Target, a DUF982 domain-containing protein from Limoniibacter endophyticus (possibly one domain of it): MAMSDKPFPQPVSVRVGTLVNRISSTWEALELLTSQWPCPKCARYRKAVAACHDTLDGWASIDKAHCAFVEAAESAGLLTETPPIKGKTPLAI

Starting design, a 72-residue minibinder: DWKAYFKRLDAMPAERGFRLFHDFRKREWARMEKRFGLSDDSPPSPEAQAYMDEFMAYQRALLERYRAWLAQ

Predicted starting complex, target first:
């Protein structure tokens, strides 16, 4: 059974290289942040790592982790938000 | 030495090590930000980046142990 550890209210799609990762939980966000973050570890990255871990510890809300992760991904230019329409987006979603 | 502390966390039962990491991370993060003069508006220096890369690798290993423990 998939471990649904603190699921996000909405998935966040994050492009790393040519692959789009659909991040649907705080655990998945923290795994991405700690494995292969492709950008410098700036302030929003550092805040996202802290918020995600705090949420898994029960110290923070899922919404805090979700917002912090989105901000880090947005700041790094990794978010993919284009609505899927055939032939409009060159990147896989 | 934060590496020695990680070694002690890895010697504990995984859940306890994961829970104790909370306070340790906050202290070490604050120490790192002060040591390297990190700011909200600029990327960290190469030295600070290398420090964080190494710390994140240890944190990743601790998280993997905790996830493996949860799957038991």
């Amino acid at each position: 059974m998939a471990m649904s550890d603190k699921p996000f209210p909405q998935p966040v799609s994050v492009r790393v290289g040519t692959l789009v990762n659909r991040i649907s939980s705080t655990w998945e966000a923290l795994e991405l942040l700690t494995s292969q973050w492709p950008c410098p570890k700036c302030a929003r990255y550092r805040k996202a790592v802290a918020a995600c871990h705090d949420t898994l510890d029960g110290w923070a809300s899922i919404d805090k982790a979700h917002c912090a992760f989105v901000e880090a991904a947005e700041s790094a230019g990794l978010l993919t938000e284009t609505p899927p329409i055939k032939g409009k987006t060159p990147l896989a979603i | 030495d934060w590496k020695a502390y990680f070694k002690r966390l890895d010697a504990m039962p995984a859940e306890r090590g994961f829970r104790l990491f909370h306070d340790f991370r906050k202290r070490e993060w604050a120490r790192m930000e002060k040591r390297f003069g990190l700011s909200d508006d600029s990327p960290p220096s190469p030295e600070a980046q290398a420090y964080m890369d190494e710390f994140m690798a240890y944190q990743r290993a601790l998280l993997e142990r905790y996830r493996a423990w949860l799957a038991q």

The binder's second and third helices, and the loop between them, lay across a largely helical face of the target. That face offered a basic patch at K41 and R46, an acidic patch at D54 and D57, and nonpolar or aromatic surface at W27, V49, H53 and W59. All structures and binding effects described here were computed, not measured.

The first step swapped F to L at position 18, in the binder's second helix, where F18 had rested on the target's H53, L56 and D57. Predicted binding was flat, so the starting design stayed. L18 found no lasting contact, which suggested that the ring's packing had contributed little.

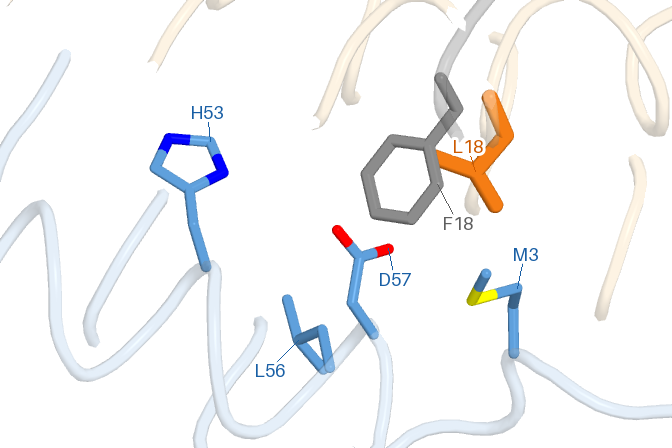
F to L at binder position 18 near target H53, L56 and D57, with the old side chain gray, the new one orange and target residues blue. Dashes in these pictures mark polar contacts in a single prediction; only those that persist from model to model count as bonds in the text.

Next came M to I at position 56, in the third helix, where M56 had touched the target's K41 and V49. In a word, the prediction was better, and this became the best design so far. I56 sat against target T34, Y45 and V49, and a stiffer, branched side chain probably fitted that mostly nonpolar spot more snugly.

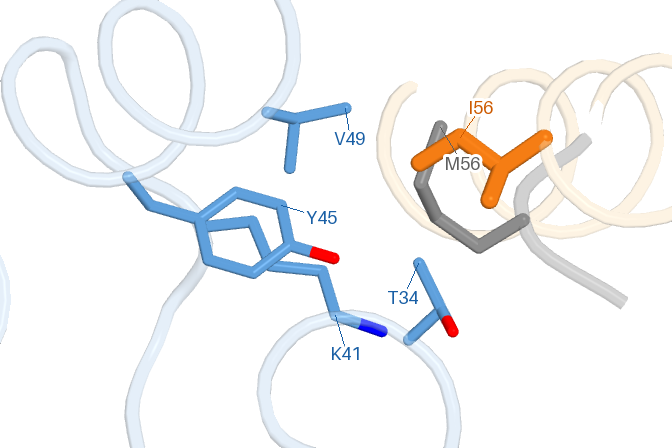
M to I at position 56, with target T34, K41, Y45 and V49.

Another step combined D to E at position 53, L to N at 63, R to M at 67 and L to I at 70. Binder D53 had paired with target K41, L63 and R67 had leaned on target W27, R67 had also paired with target D5, and L70 had grazed target S4. The set was predicted to be highly detrimental relative to the best design so far, and was dropped. No reliable pose emerged. Losing a nonpolar side chain and a charge near W27 may have mattered, but no swap was isolated.

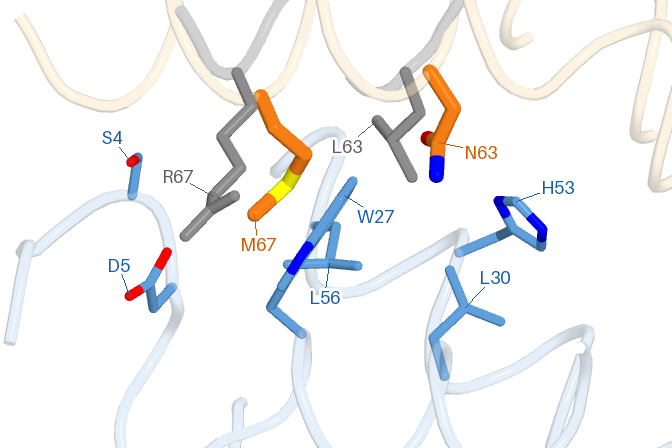
R to M at 67 and L to N at 63, laid onto the earlier pose, with target D5, W27 and H53.

F to K at position 18 came with L to G at 63. The old residues had touched the target's D57 and W27, respectively. Predicted affinity declined from the best design so far, and neither swap was kept. K18 hydrogen-bonded to the backbone of target D57, while G63 held nothing steadily. Glycine removes packing and tends to loosen helices, making it the likelier culprit.

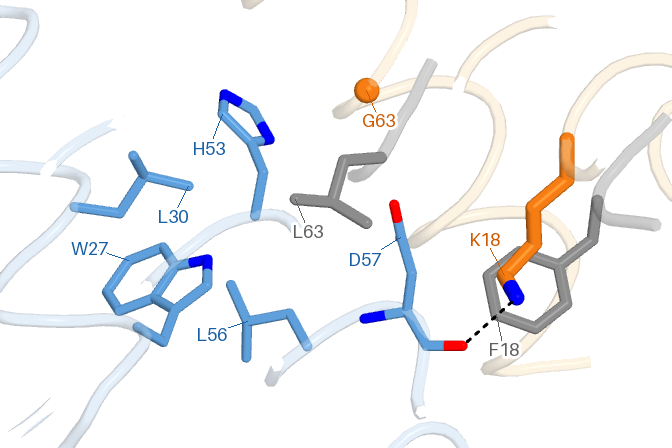
L to G at 63 and F to K at 18, with target W27, H53 and D57.

The next swaps were H to N at position 22 and R to H at 25. H22 had contacted the target's D57 and W59, and R25 had met its H53 and formed salt bridges with D54 and D57. Modelled binding went down, so the pair was set aside. The pose shifted and both new residues touched target H53, but the salt bridges from position 25 were gone. The acidic patch probably favored a full positive charge.

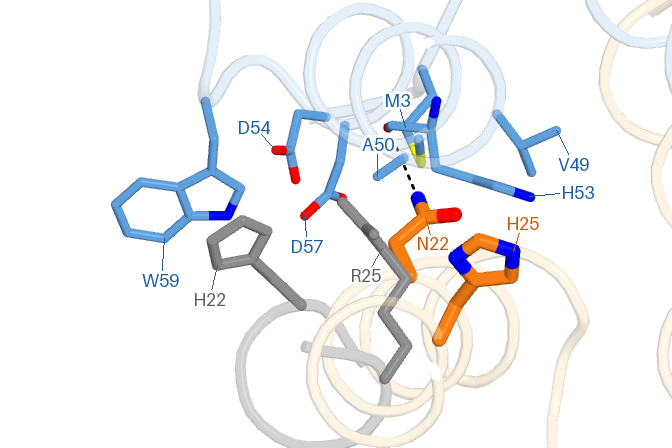
R to H at 25 and H to N at 22, with target H53, D54, D57 and W59.

K to F at position 26 was tried with D to T at 53. Binder K26 had formed a salt bridge with target D54, and binder D53 with target K41. The computed verdict was far worse, and the best design so far stood. The binder could not be placed with confidence, plausibly because charge pairing was removed at both patches at once.

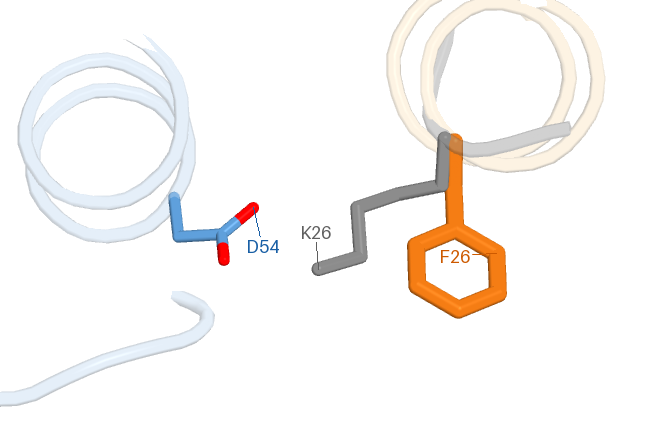
K to F at position 26, laid onto the earlier pose, with target D54.

Then came Q to R at position 59 and R to Y at 67. Q59 had lain against the target's H53, and R67 against its D5 and W27. These swaps were expected to harm binding severely and were discarded. No dependable pose remained to inspect. Tyrosine could not replace the salt bridge to D5, though the new arginine may have shared the blame.

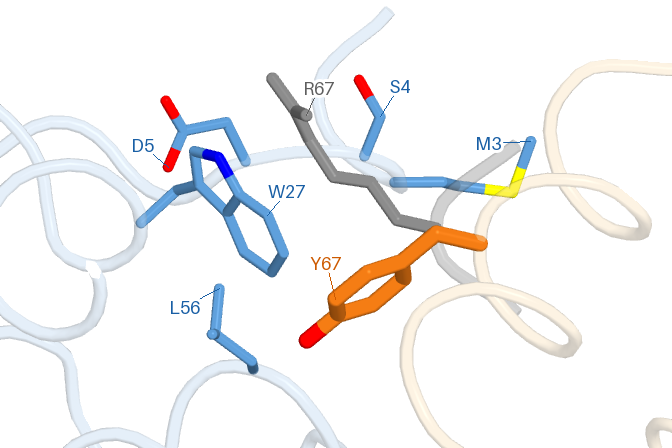
R to Y at position 67, with target S4, D5 and W27.

The following step paired F to H at position 18 with M to I at 52. F18 had touched target D57, and M52 target K41, Y45 and R46. Predicted affinity improved, giving a new best design so far. H18 hydrogen-bonded to the target's W59 and D57 backbone, while I52 kept K41 and R46 as partners. A polar ring seemed to suit this partly polar edge, although either swap could have supplied the gain.

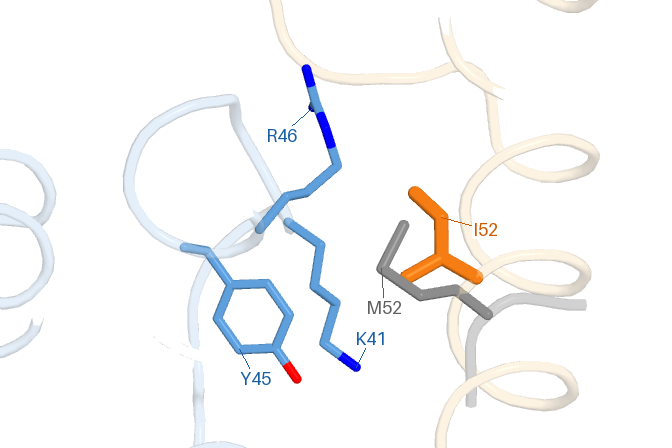
M to I at position 52, with target K41, Y45 and R46.

One step joined R to A at position 19, F to M at 21, H to R at 22 and Y to G at 58. R19 and H22 had rested on target W59, and H22 had also hydrogen-bonded to target D54. F21 had brushed target D57, and Y58 had lacked a steady partner. Computed binding went up, and all four were carried forward. R22 lay on W59, A19 and M21 made only glancing contact, and G58 stayed clear. Arginine suits an aromatic ring near acidic residues, but the contacts did not settle the cause.

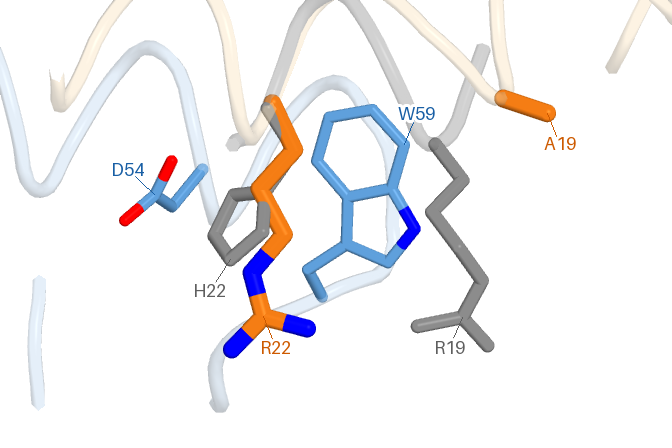
H to R at 22 and R to A at 19, with target D54 and W59.

W to E at position 29 replaced a second-helix ring that had lain against the target's R46. The prediction came out far worse than the best design so far, and W29 stayed. Despite its opposite charge, E29 hardly reached R46. The arginine apparently needed a broad surface to lie on more than another acid nearby.

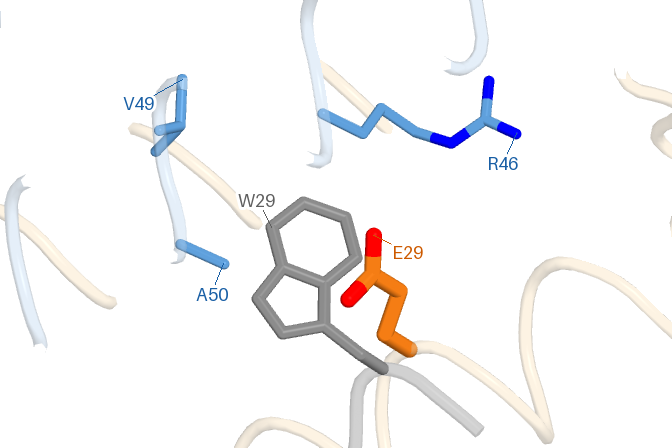
W to E at position 29, with target R46, V49 and A50.

R to F at position 22 accompanied S to N at 39, in the loop. R22 had rested on target W59, and the backbone of S39 had hydrogen-bonded to target R46. The pair was predicted to be strongly detrimental and was not adopted. F22 touched target D54 and W59, while N39 only skimmed target A43 and R46. An uncharged ring may have suited the acidic patch poorly, and binder R67 also lost its hold on target S4 and D5.

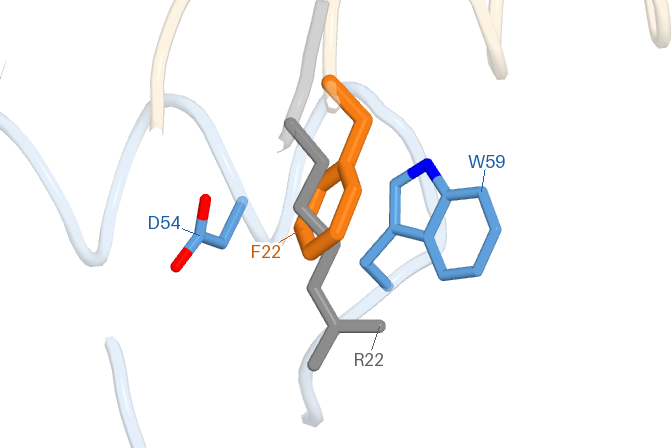
R to F at position 22, with target D54 and W59.

The next step made M to E at position 21, R to Y at 25, Q to L at 59 and L to K at 63. On the target, M21 had grazed D57, R25 had paired with D54 and D57, Q59 had hydrogen-bonded to H53, and L63 had touched W27 and H53. Expected affinity fell steeply, and nothing was kept. All four new residues reached target H53, and K63 paired with target D57. However, Y25 gave up the salt bridges and E21 put a negative charge beside D57, probably spoiling the charge match.

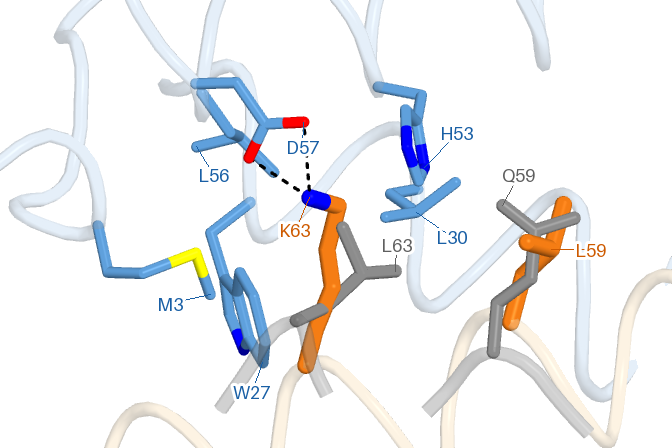
L to K at 63 and Q to L at 59, with target W27, H53, L56 and D57.

P to V at position 44 was combined with R to P at 60. The loop's P44 had nestled against target K41 and C42, and R60 had paired with target E31. Predicted binding dropped sharply, leaving the best design so far unchanged. No trustworthy pose resulted. Proline could have kinked the third helix as well as removing a salt bridge, and valine could have loosened the loop.

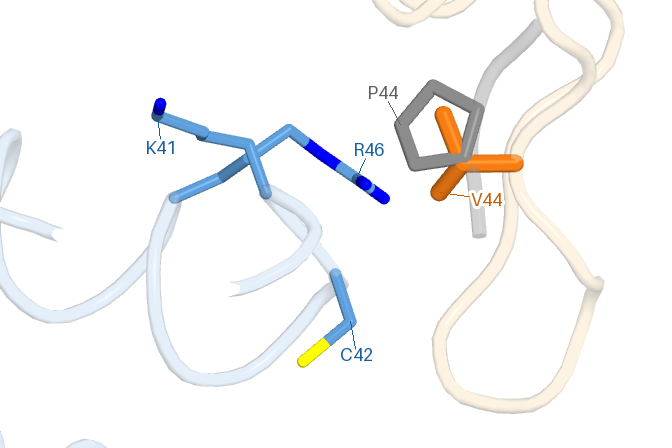
P to V at position 44, with target K41, C42 and R46.

A to M at position 19 went with D to P at 53. A19 had skimmed target W59, and binder D53 had paired with target K41. In short, the prediction was much worse, and both swaps were dropped. M19 settled on W59, but P53 scarcely met K41. The lost charge and a proline within the helix were the likely costs.

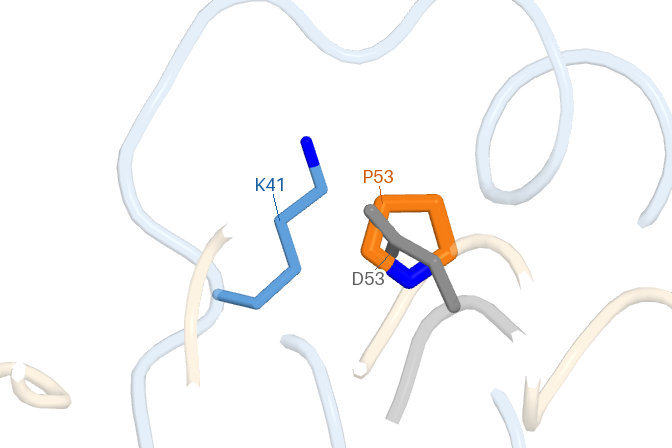
D to P at position 53, with target K41.

Then came H to I at position 18 and A to G at 19. H18 had touched the target's D57 and W59 and hydrogen-bonded to the D57 backbone, while A19 had been at the fringe of W59. The pair was modelled as very damaging to binding and was left behind. I18 kept only its packing on D57, and G19 remained marginal. Losing histidine's contacts, weakening the helix with glycine, or both could explain it.

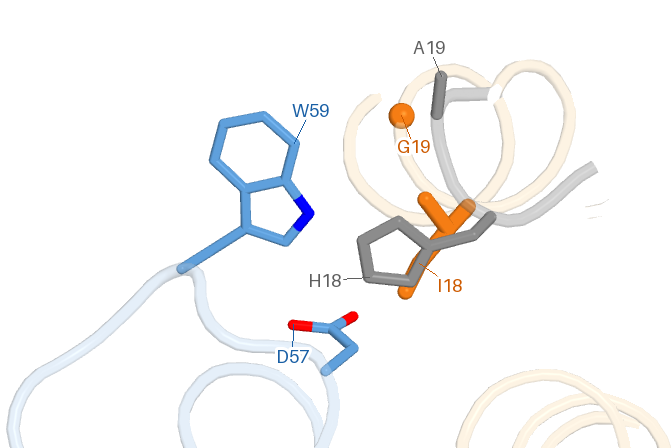
H to I at 18 and A to G at 19, with target D57 and W59.

Q to M at position 59 replaced a side chain that had hydrogen-bonded to target H53. Computed affinity declined from the best design so far, so Q59 stayed. M59 touched target V49 instead, and binder H18 lost its contacts with target D57 and W59. The new packing apparently did not repay those losses.

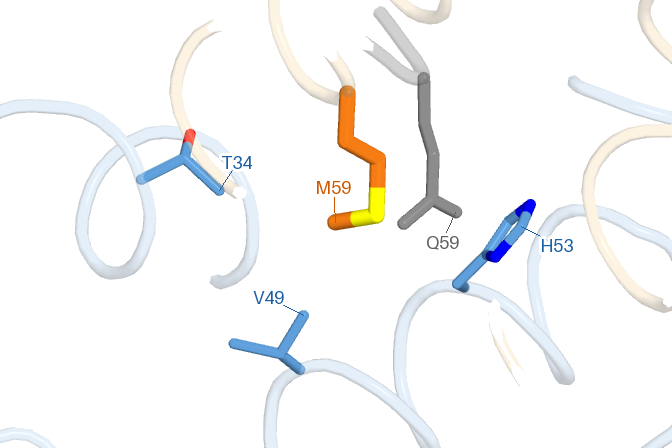
Q to M at position 59, with target T34, V49 and H53.

R to K at position 25 was joined by S to T at 39. R25 had touched target H53 and paired with D54 and D57, and the S39 backbone had bonded to target R46. Predicted binding rose, making this the best design so far. K25 kept the salt bridges and hydrogen-bonded to H53, while T39 only brushed target A43 and R46. Lysine may have fitted better while preserving the charge, but the swaps were not separated.

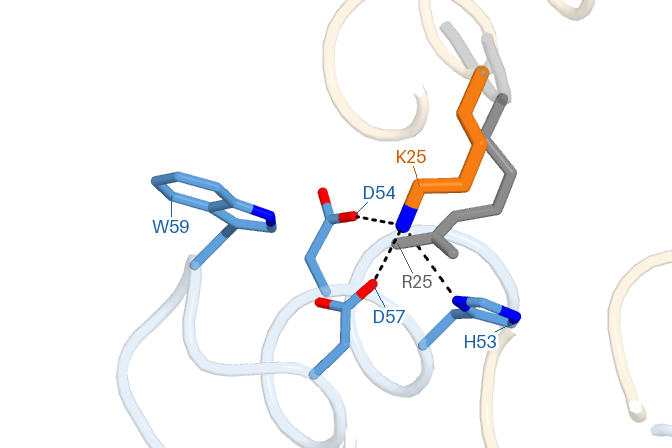
R to K at position 25, with target H53, D54, D57 and W59.

L to G at position 38 removed a loop side chain that had pressed against target R46. The computed result was far worse, and L38 was retained. G38 gained a backbone hydrogen bond to R46, which probably could not offset the lost packing and a floppier loop.

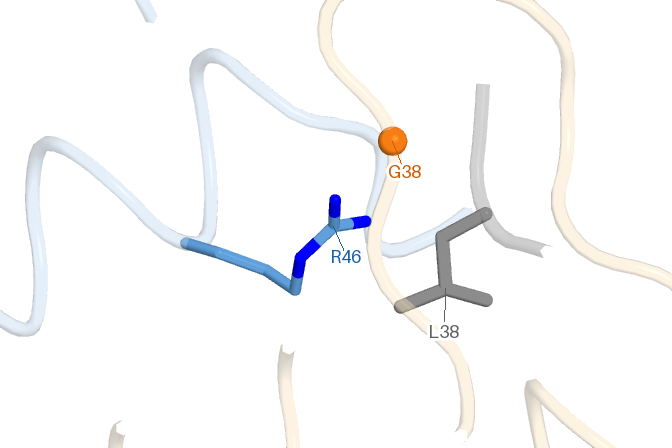
L to G at position 38, with target R46.

The best design overall carried H18, A19, M21, R22, K25, T39, I52, I56 and G58. It was predicted to bind far better than the start, with a confidently modelled interface.

Final design: DWKAYFKRLDAMPAERGHALMRDFKKREWARMEKRFGLTDDSPPSPEAQAYIDEFIAGQRALLERYRAWLAQ

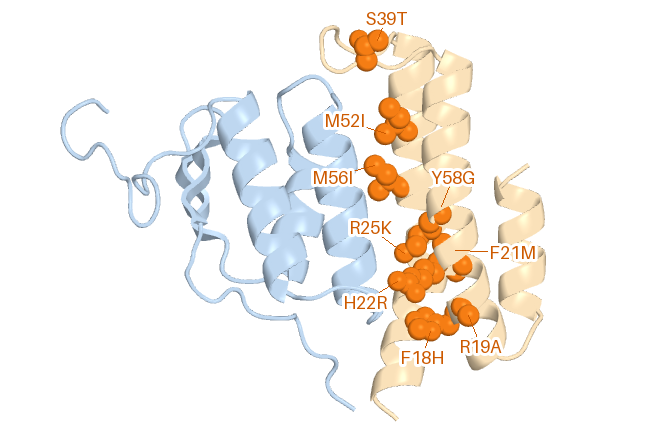
The whole final complex, with the target pale blue, the binder pale orange and side chains that differ from the start as orange spheres.

The predictions favored bulky packing around the target's R46, supplied by binder W29 and L38, with E33 providing a salt bridge. They also favored isoleucine at binder position 56, against target T34, Y45 and V49, and glutamine at 59, hydrogen-bonding to target H53. Single swaps supported the choices at 29, 38, 56 and 59.

With less certainty, because the swaps came in groups, they favored matched charges: binder K25 facing target D54 and D57, binder D53 facing K41, R60 facing E31, and R67 facing D5. The same caution applied to binder H18 and R22 against target W59, and L63 against target H53 and L56. Designs were predicted to suffer when they stripped packing from target R46, removed those charges, set an acid beside target D57, or put proline in the third helix. Glycine was best avoided at contact positions, though it was tolerated at binder position 58, which had no steady partner.